# Fitting a minibinder to an AraC family regulator

The surface this binder covers is mostly helical, with aromatic and aliphatic side chains lying among charged ones. It belongs to an AraC family transcriptional regulator from Actinomycetes.

Target sequence: MLSGIRSAGASVSQASLDPPWTIRFTGGAPLTMLTVISGGGSVILPDGTALGIGAGDTALVRGPDPFHLADDPASPRRVHRNHEIDCLEPDPVCGPDGAPPGAFPRHDGLRGDGLPATDLPTAGASNDGLPSEAPEGATTLIVAAYRATRSRHERLLRTLPPTLVLNEEQPENVFWLDAAKDALSRRHLPGGQALVDRVVDMGLVCSLACWFEQEGADAPAWYRGAVDPVTGPALEAVHRRPHEAWTVGALAARAGVSRALFAKRFTEVMGQSPLGYLTEWRMYTAEELLSDPDLSVAKVAGAVGYADPSSFSTAFKRLRGLSPREFRLRNMLSGPGAAPVSGTGSGHGS

The starting minibinder, 84 residues long: MPKPKLLERDGNSWTFQLSEDVAVDITAERRDDGSRSATVIERYVDGEILYAYELNFHDVPASPEEVAERLARWLRFLNFLDGL

Predicted starting complex, target first:
């Protein structure tokens, strides 16, 4: 049931940092979530762009390019000999609990070798009293680093901008932030890791939802469709049971509206017809099933709602450019995940 | 969005159906200092436990209904992402 985005690949840390400070993220995580509990700073992107974050703010940063946080982006940089590595999973440098060897106590976080404590050649080099525009006192962060484990999670990541900053505000953010403050203090108690994992998942979902709501009509169609009271029930039905013989009438009934209203609204929101969307979703599902060598093409066809394997093969070839058998062979020759290389400009299913 | 369906209440314990196949049991406690906690068990309706944890509310008090509503929205969003 639960998403692979948050599963065993996530590493979560809390850090409390006295100015001046810099944290560098070099682990190449596909997605990093940063939440400021108290204090503030700036996210500094690979191109040098600085984005301010204060208490209650969350940043989502796509990898794999390194980036850093600093209390003051304008501070002079200093050379550091220490390395900080973003600990996506247990890393020999970071030790079994995600902290560097000889690192800070849990509550003090960063005592010279903080998580991730590699200072850039910038203002994090020493605590010499450099001025900061951030609130006085320590900055407390929650850092979650995610590793995508499924191809559709990779497709989600590509719909996001390289970086989001979500400023304080929404009731959902206040709720999960309140729970998060307590969860991290109890991480080492029985059941504490499960609580941390759940609270971090809440934070990710709240952050994505909040950002997409701010985007409004510019949000991805799949999100706008999911939250729309007419299209949402239909999308849920199609995604959960793509093999069923859905009709426009059956999908409209799930939304509690007329067939005409449903078809019009679905096209307005999704940019394609309901049955066109179903066909595309069936082909995406078939691509994933074709990676299982134990499933025949005929079984894949049945699993996505084609009674006739020849009809399935014809549709698949029309929509994907290869037959199902050719698609499977390409994956075998290229190894797992032989889906078109994306992230370098190749198109994805849309 | 459909609100979670209350299936049962027994004193300070609530059971909500969050989706067709997921339910949550919430046991709420109120402390003398006015803070609240909720013991939360997310599970399949057939009984298999998905998560068990305790939430403590320091700044924002939340009722079991509000907790269940947020969990239902989160579950729907995450299931949609998994189906995406």
């Amino acid at each position: 049931m639960l998403s692979g985005i948050r599963s065993a690949g996530a590493s979560v840390s809390q850090a409390s940092l006295d100015p001046p400070w810099t944290i560098r993220f070099t682990g190449g995580a596909p997605l990093t979530m940063l939440t400021v509990i108290s204090g503030g700073g700036s996210v500094i992107l690979p191109d040098g762009t600085a984005l301010g974050i204060g208490a209650g703010d969350t940043a989502l940063v796509r990898g794999p390019d390194p980036f850093h946080l600093a209390d003051d982006p304008a501070s002079p940089r200093r050379v550091h000999r220490n390395h900080e590595i973003d600990c996506l999973e247990p890393d020999p440098v970071c030790g079994p609990d995600g902290a560097p060897p000889g690192a800070f106590p849990r509550h003090d976080g960063l005592r010279g070798d903080g998580l991730p404590a590699t200072d850039l050649p910038t203002a994090g080099a020493s605590n010499d009293g450099l001025p900061s525009e951030a609130p006085e006192g320590a900055t407390t962060l929650i850092v979650a680093a995610y590793r995508a484990t499924r191809s559709r999670h990779e497709r989600l990541l590509r719909t996001l901008p390289p970086t989001l900053v979500l400023n304080e505000e929404q009731p959902e953010n206040v709720f999960w932030l309140d729970a998060a403050k307590d969860a991290l203090s109890r991480r080492h108690l029985p059941g504490g890791q499960a609580l941390v994992d759940r609270v971090v998942d809440m934070g990710l979902v709240c952050s994505l939802a909040c950002w997409f709501e701010q985007e409004g009509a510019d949000a991805p169609a799949w999100y706008r469709g999911a939250v729309d009271p007419v299209t949402g029930p239909a999308l849920e039905a199609v995604h959960r049971r793509p093999h069923e013989a859905w009709t426009v009438g059956a999908l409209a009934a799930r939304a509690g509206v007329s067939r005409a209203l449903f078809a019009k609204r679905f096209t307005e929101v999704m940019g394609q017809s309901p049955l066109g969307y179903l066909t595309e979703w069936r082909m995406y599902t078939a691509e994933e099933l074709l990676s299982d060598p134990d499933l025949s093409v005929a079984k894949v066809a049945g699993a996505v709602g084609y009674a006739d394997p020849s009809s399935f093969s014809t549709a698949f070839k029309r929509l994907r450019g290869l037959s199902p058998r050719e698609f499977r062979l390409r994956n075998m020759l290229s190894g797992p995940g032989a889906a078109p290389v994306s992230g370098t400009g190749s198109g994805h299913g849309s | 969005m459909p609100k979670p369906k209350l299936l049962e209440r027994d004193g300070n314990s609530w059971t909500f159906q969050l989706s067709e196949d997921v339910a949550v049991d919430i046991t709420a406690e109120r402390r003398d200092d006015g803070s609240r906690s909720a013991t939360v068990i997310e599970r399949y309706v057939d009984g298999e436990i998905l998560y068990a944890y305790e939430l403590n509310f320091h700044d924002v008090p939340a009722s079991p209904e509000e907790v269940a509503e947020r969990l239902a929205r989160w579950l729907r969003f995450l299931n949609f992402l998994d189906g995406l």

Every structure and binding outcome here comes from computation rather than experiment.

## 1. L84K

The binder's last residue, L84, rests against target W222. What happens if it becomes lysine?

L84K is predicted to be tolerated, and the starting design remains the running best. The lysine only grazes target M1 and R240, so the leucine's contact probably contributes little in this pose.

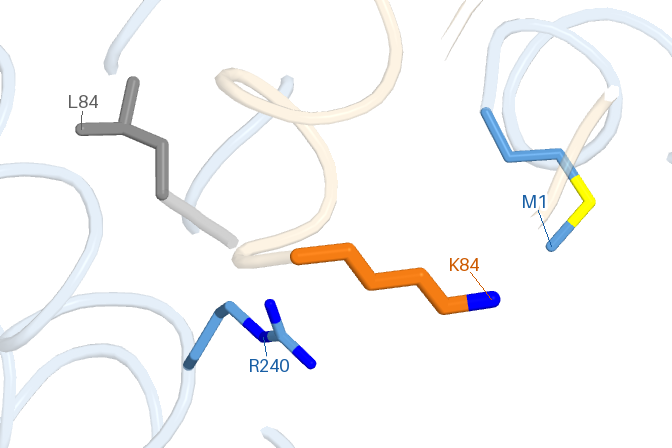
L84K near target M1 and R240, with the old binder laid onto the new pose, the old side chain gray, the new one orange and target residues blue. Dashes in these pictures mark polar contacts in a single prediction; a bond that most other predictions lack is treated as absent in the text.

## 2. Y53H

On the binder's fifth strand, Y53 lies against target L195, R198 and M202. How does histidine fare there?

Predicted affinity is lower, and Y53H is dropped. The variant cannot be placed reliably, so we can only infer that a smaller, more polar ring covers this patch poorly.

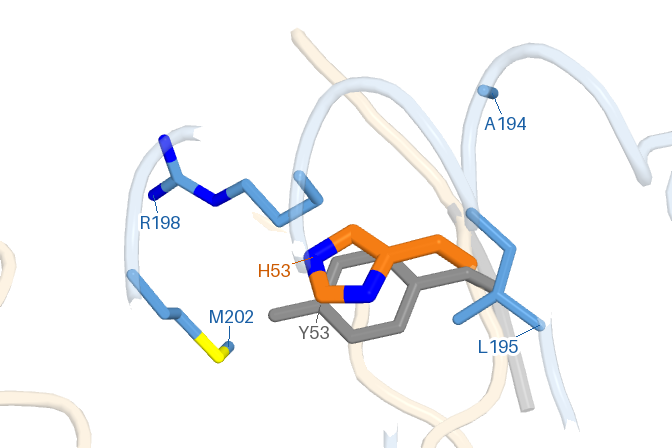
Y53H laid onto the earlier design's pose, with target A194, L195, R198 and M202.

## 3. L78F

Binder L78, in the helix, touches target V205. What does a bulkier phenylalanine do?

Predicted affinity is about the same, so leucine stays. The ring reaches target R6 as well as V205, but the gain may be offset as binder D82 and L84 lose contacts.

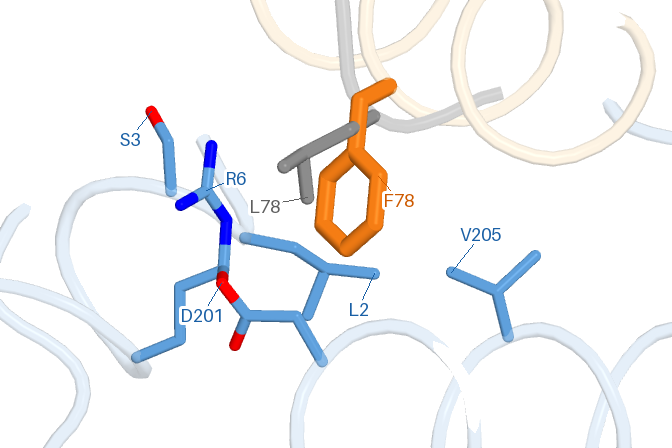
L78F with target L2, S3, R6, D201 and V205.

## 4. Y53A

Return to binder Y53, lying across target L195, R198 and M202. What if alanine takes its place?

Y53A is predicted to be damaging and is discarded. Again no reliable pose emerges, but both replacements suggest that the large ring matters.

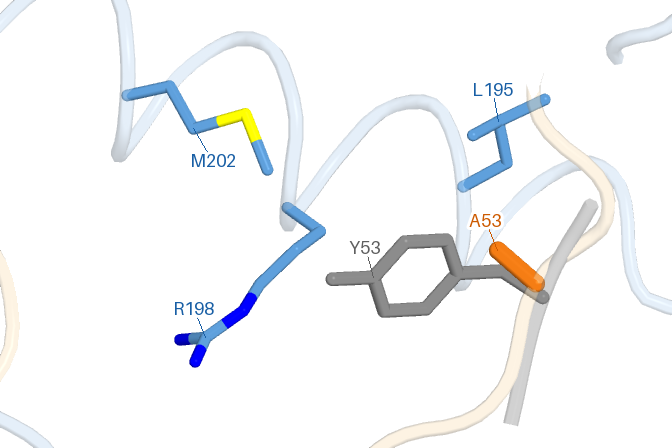
Y53A laid onto the earlier design's pose, with target L195, R198 and M202.

## 5. R73L

R73, in the binder's helix, forms a salt bridge with target E172. What follows from trading it for leucine?

R73L is predicted to be advantageous, giving a new running best. The leucine meets target V205, and binder E20 gains a salt bridge with target R241, although binder F80 loses some packing. Exposed salt bridges compete with water, so the old one may have been cheap to give up.

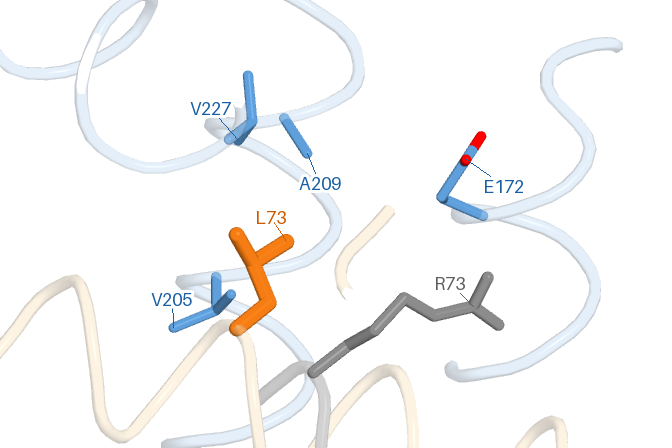
R73L with target E172, V205, A209 and V227.

## 6. K3E

Binder K3 sits in a loop and has no lasting contact with the target. What does reversing its charge do?

Predicted affinity is much higher, and K3E is carried forward. The glutamate finds no steady partner either, but the pose shifts. Binder M1 now touches target A209 and makes a backbone hydrogen bond with target Y223, while binder N56 adds one with target D182. Binder L73 leaves target V205, and binder D21 loses its salt bridge with target R240. The altered charge may favor this placement, though no direct contact explains it.

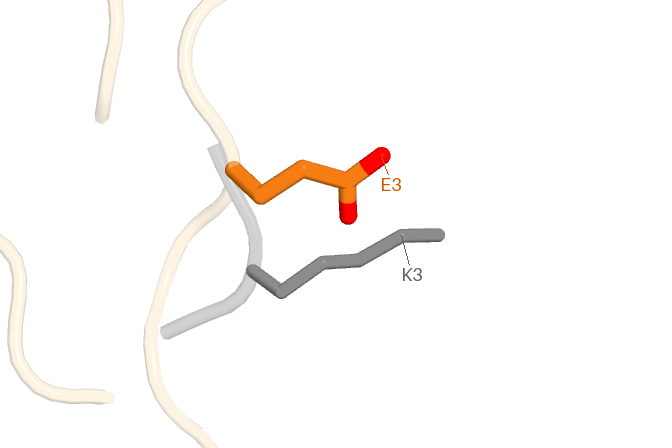
K3E, with no target residue close enough to draw.

## 7. L78I and L84M

Binder L78 now touches target D201 and V205. Binder L84 nestles among target L156, W222, H239 and W281, with backbone hydrogen bonds to R152 and H153. What if they become isoleucine and methionine, respectively?

Together the mutations are predicted to be advantageous, and both enter the running best. I78 adds target L2 and M202 to its contacts, while M84 keeps the packing but not the hydrogen bonds. Binder W74 also reaches target C206, and binder F80 reaches target L235. A closer nonpolar fit is plausible, but neither mutation can be credited alone.

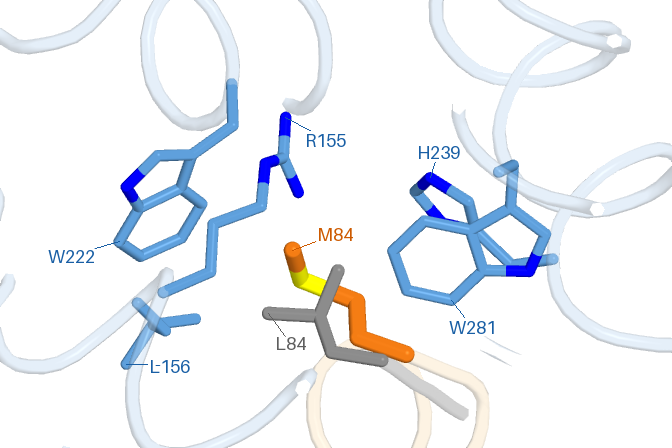
L84M with target R155, L156, W222, H239 and W281.

## 8. E66Q

In the binder's helix, E66 just brushes target F175. Does its charge matter?

E66Q leaves predicted affinity essentially unchanged and is not kept. Glutamine brushes the same ring, suggesting a peripheral position.

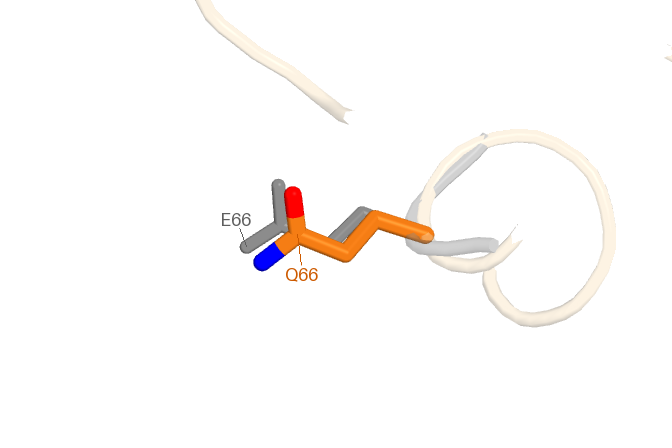
E66Q, with no target residue near enough to show.

## 9. D59E

Binder loop residue D59 makes a backbone hydrogen bond with target D178, putting like charges close together. What comes of lengthening it to glutamate?

The mutation is predicted to be tolerated, and the running best stands. E59 keeps the bond and gains a salt bridge with target K181, but it remains beside D178, where repulsion may limit any benefit.

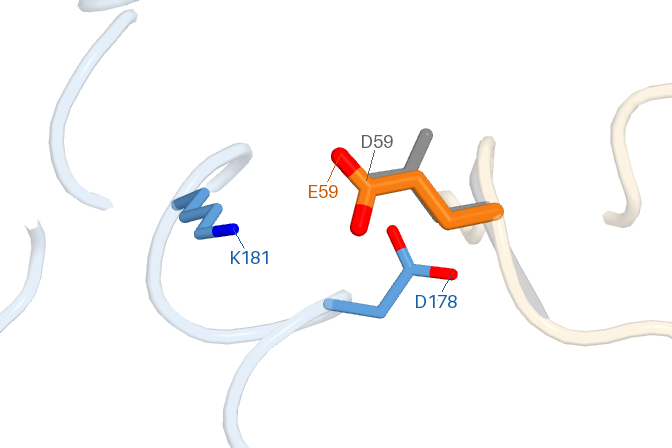
D59E with target D178 and K181.

## 10. Y51R

On the binder's fifth strand, Y51 leans on target R198. What happens with arginine next to arginine?

Predicted affinity hardly moves, and tyrosine stays. R51 still lies against R198; arginines can stack, which may compensate for their repulsion.

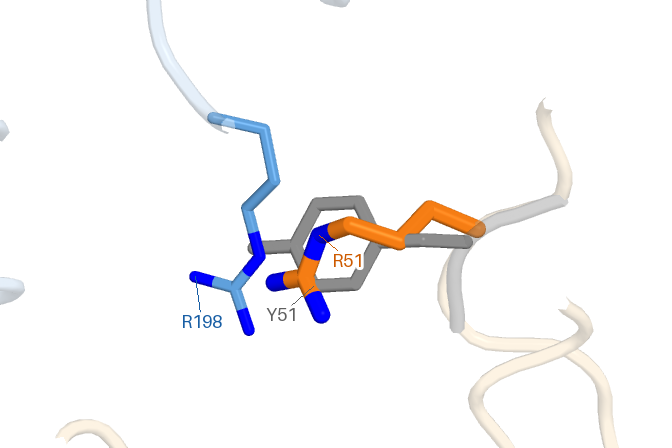
Y51R with target R198.

## 11. F77V

From the binder's helix, F77 contacts target V205, A209, W222 and Y223. How does valine, also nonpolar, compare?

Predicted affinity is much lower, so F77 is retained. Valine reaches only V205, and binder M1 loses its hold on target A209 and Y223. The site apparently needs size as well as hydrophobicity.

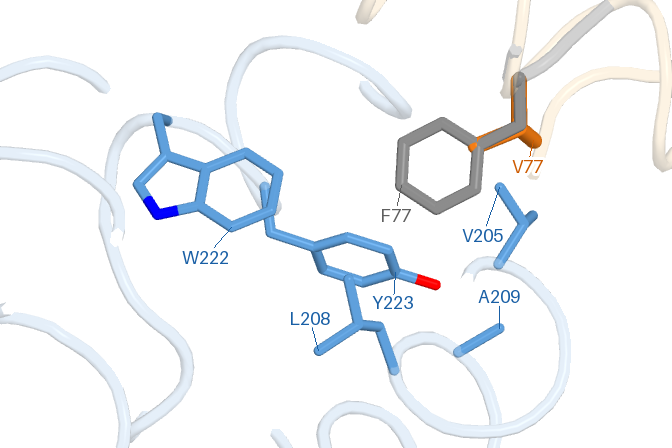
F77V with target V205, L208, A209, W222 and Y223.

## 12. G83S

Binder G83, at the end of the helix, skims target H239, R240 and W281. What does serine's hydroxyl bring?

G83S is predicted to be tolerated, without displacing the running best. Serine hydrogen-bonds to H239 and touches R240, but binder F80 loses contact with H239, perhaps an even trade.

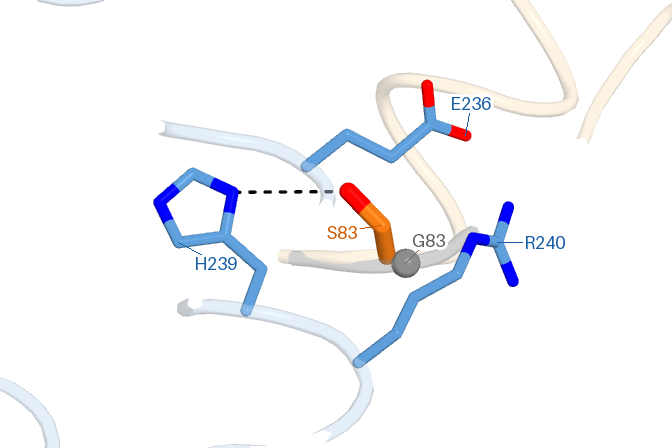
G83S with target E236, H239 and R240.

## 13. E20A and F80L

Binder E20, in a loop, forms salt bridges with target R241 and R254, while binder F80, in the helix, sits against target A226, L235 and H239. What do E20A and F80L do together?

The pair is predicted to be damaging and is set aside. A20 merely grazes target E236, and L80 keeps only A226. Lost charge pairing, lost packing or both could be responsible.

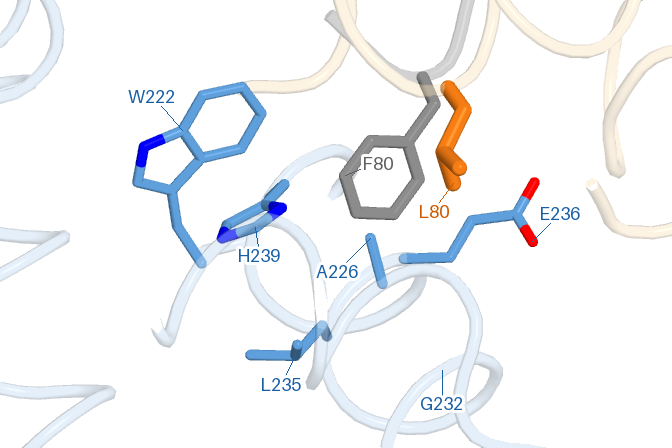
F80L with target W222, A226, G232, L235, E236 and H239.

## 14. N79S

N79, in the binder's helix, makes a backbone hydrogen bond with target R240. What changes with serine?

Predicted affinity is much the same, so asparagine stays. Serine keeps that bond and adds its own to R240, possibly balanced by binder F80 slipping off target H239.

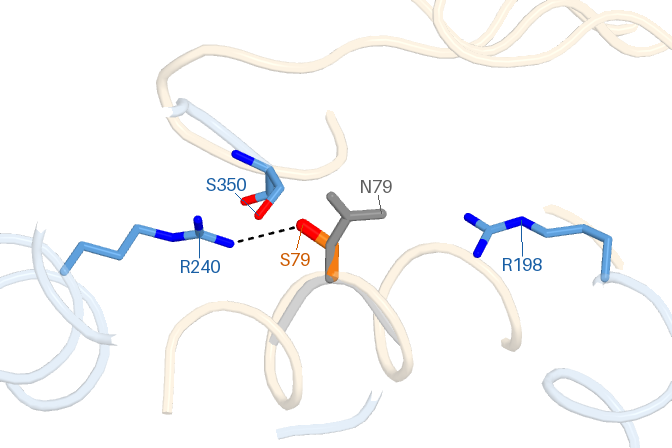
N79S with target R198, R240 and S350.

## 15. I78N

Binder I78 lies among target L2, D201, M202 and V205. How does asparagine, similar in size but polar, fare?

Predicted affinity is lower, and isoleucine is kept. N78 touches only V205, and binder L81 loses a backbone hydrogen bond with target M1. Since leucine, phenylalanine and isoleucine are all accommodated, polarity is the likely problem.

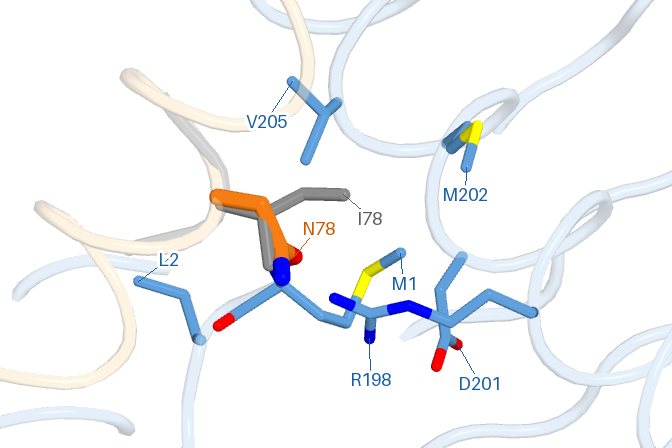
I78N with target M1, L2, R198, D201, M202 and V205.

## 16. L18M and F80N

L18, on the binder's second strand, scarcely reaches target E236, while binder F80 contacts target A226, L235 and H239. What results from combining L18M and F80N?

The combination is predicted to be severely damaging and is rejected. Neither new residue holds a steady contact, and binder M1 again leaves target A209 and Y223. Losing the ring seems the likelier cause, but this design does not separate the mutations.

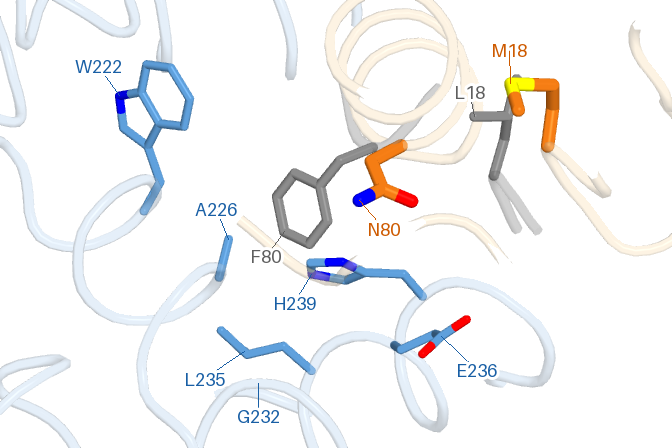
F80N and L18M with target W222, A226, G232, L235, E236 and H239.

## What the target wants

The best design overall is design 7, carrying K3E, R73L, L78I and L84M. Its interface is modelled with confidence, and its predicted affinity is much higher than that of the start.

Final sequence: MPEPKLLERDGNSWTFQLSEDVAVDITAERRDDGSRSATVIERYVDGEILYAYELNFHDVPASPEEVAERLALWLRFINFLDGM

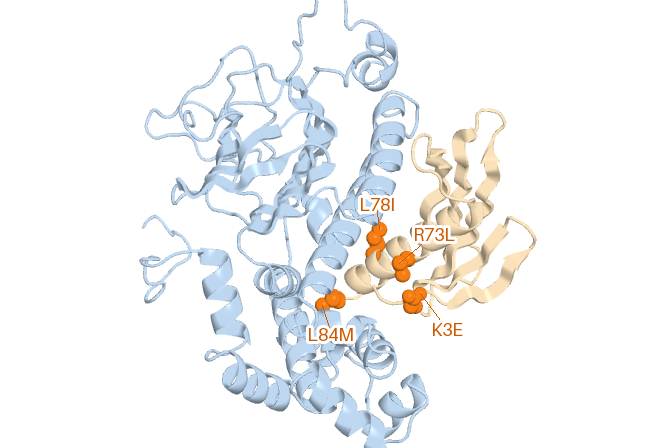
The final complex, with the target pale blue, the binder pale orange and side chains that differ from the start as orange spheres.

The predictions favor a binder helix with a substantial nonpolar face: W74 against target F175, W176 and M202, a large ring at 77 reaching target W222 and Y223, and a hydrophobic residue at 78 beside target V205. They probably favor phenylalanine at 80 too, though it is only ever replaced alongside another mutation. On the binder's fifth strand, they favor tyrosine at 53 over target L195, R198 and M202, and the stretch that follows hydrogen-bonds to target D178 and D182.

Around this core, the predictions prefer glutamate to lysine at binder position 3 and leucine to arginine at 73. Binder positions 51, 59, 66, 79, 83 and 84 accept the substitutions tried, and extra polar contacts there bring no clear predicted gain. What the predictions disfavor is shrinking the rings at binder positions 53, 77 and probably 80, or putting a polar side chain at 78.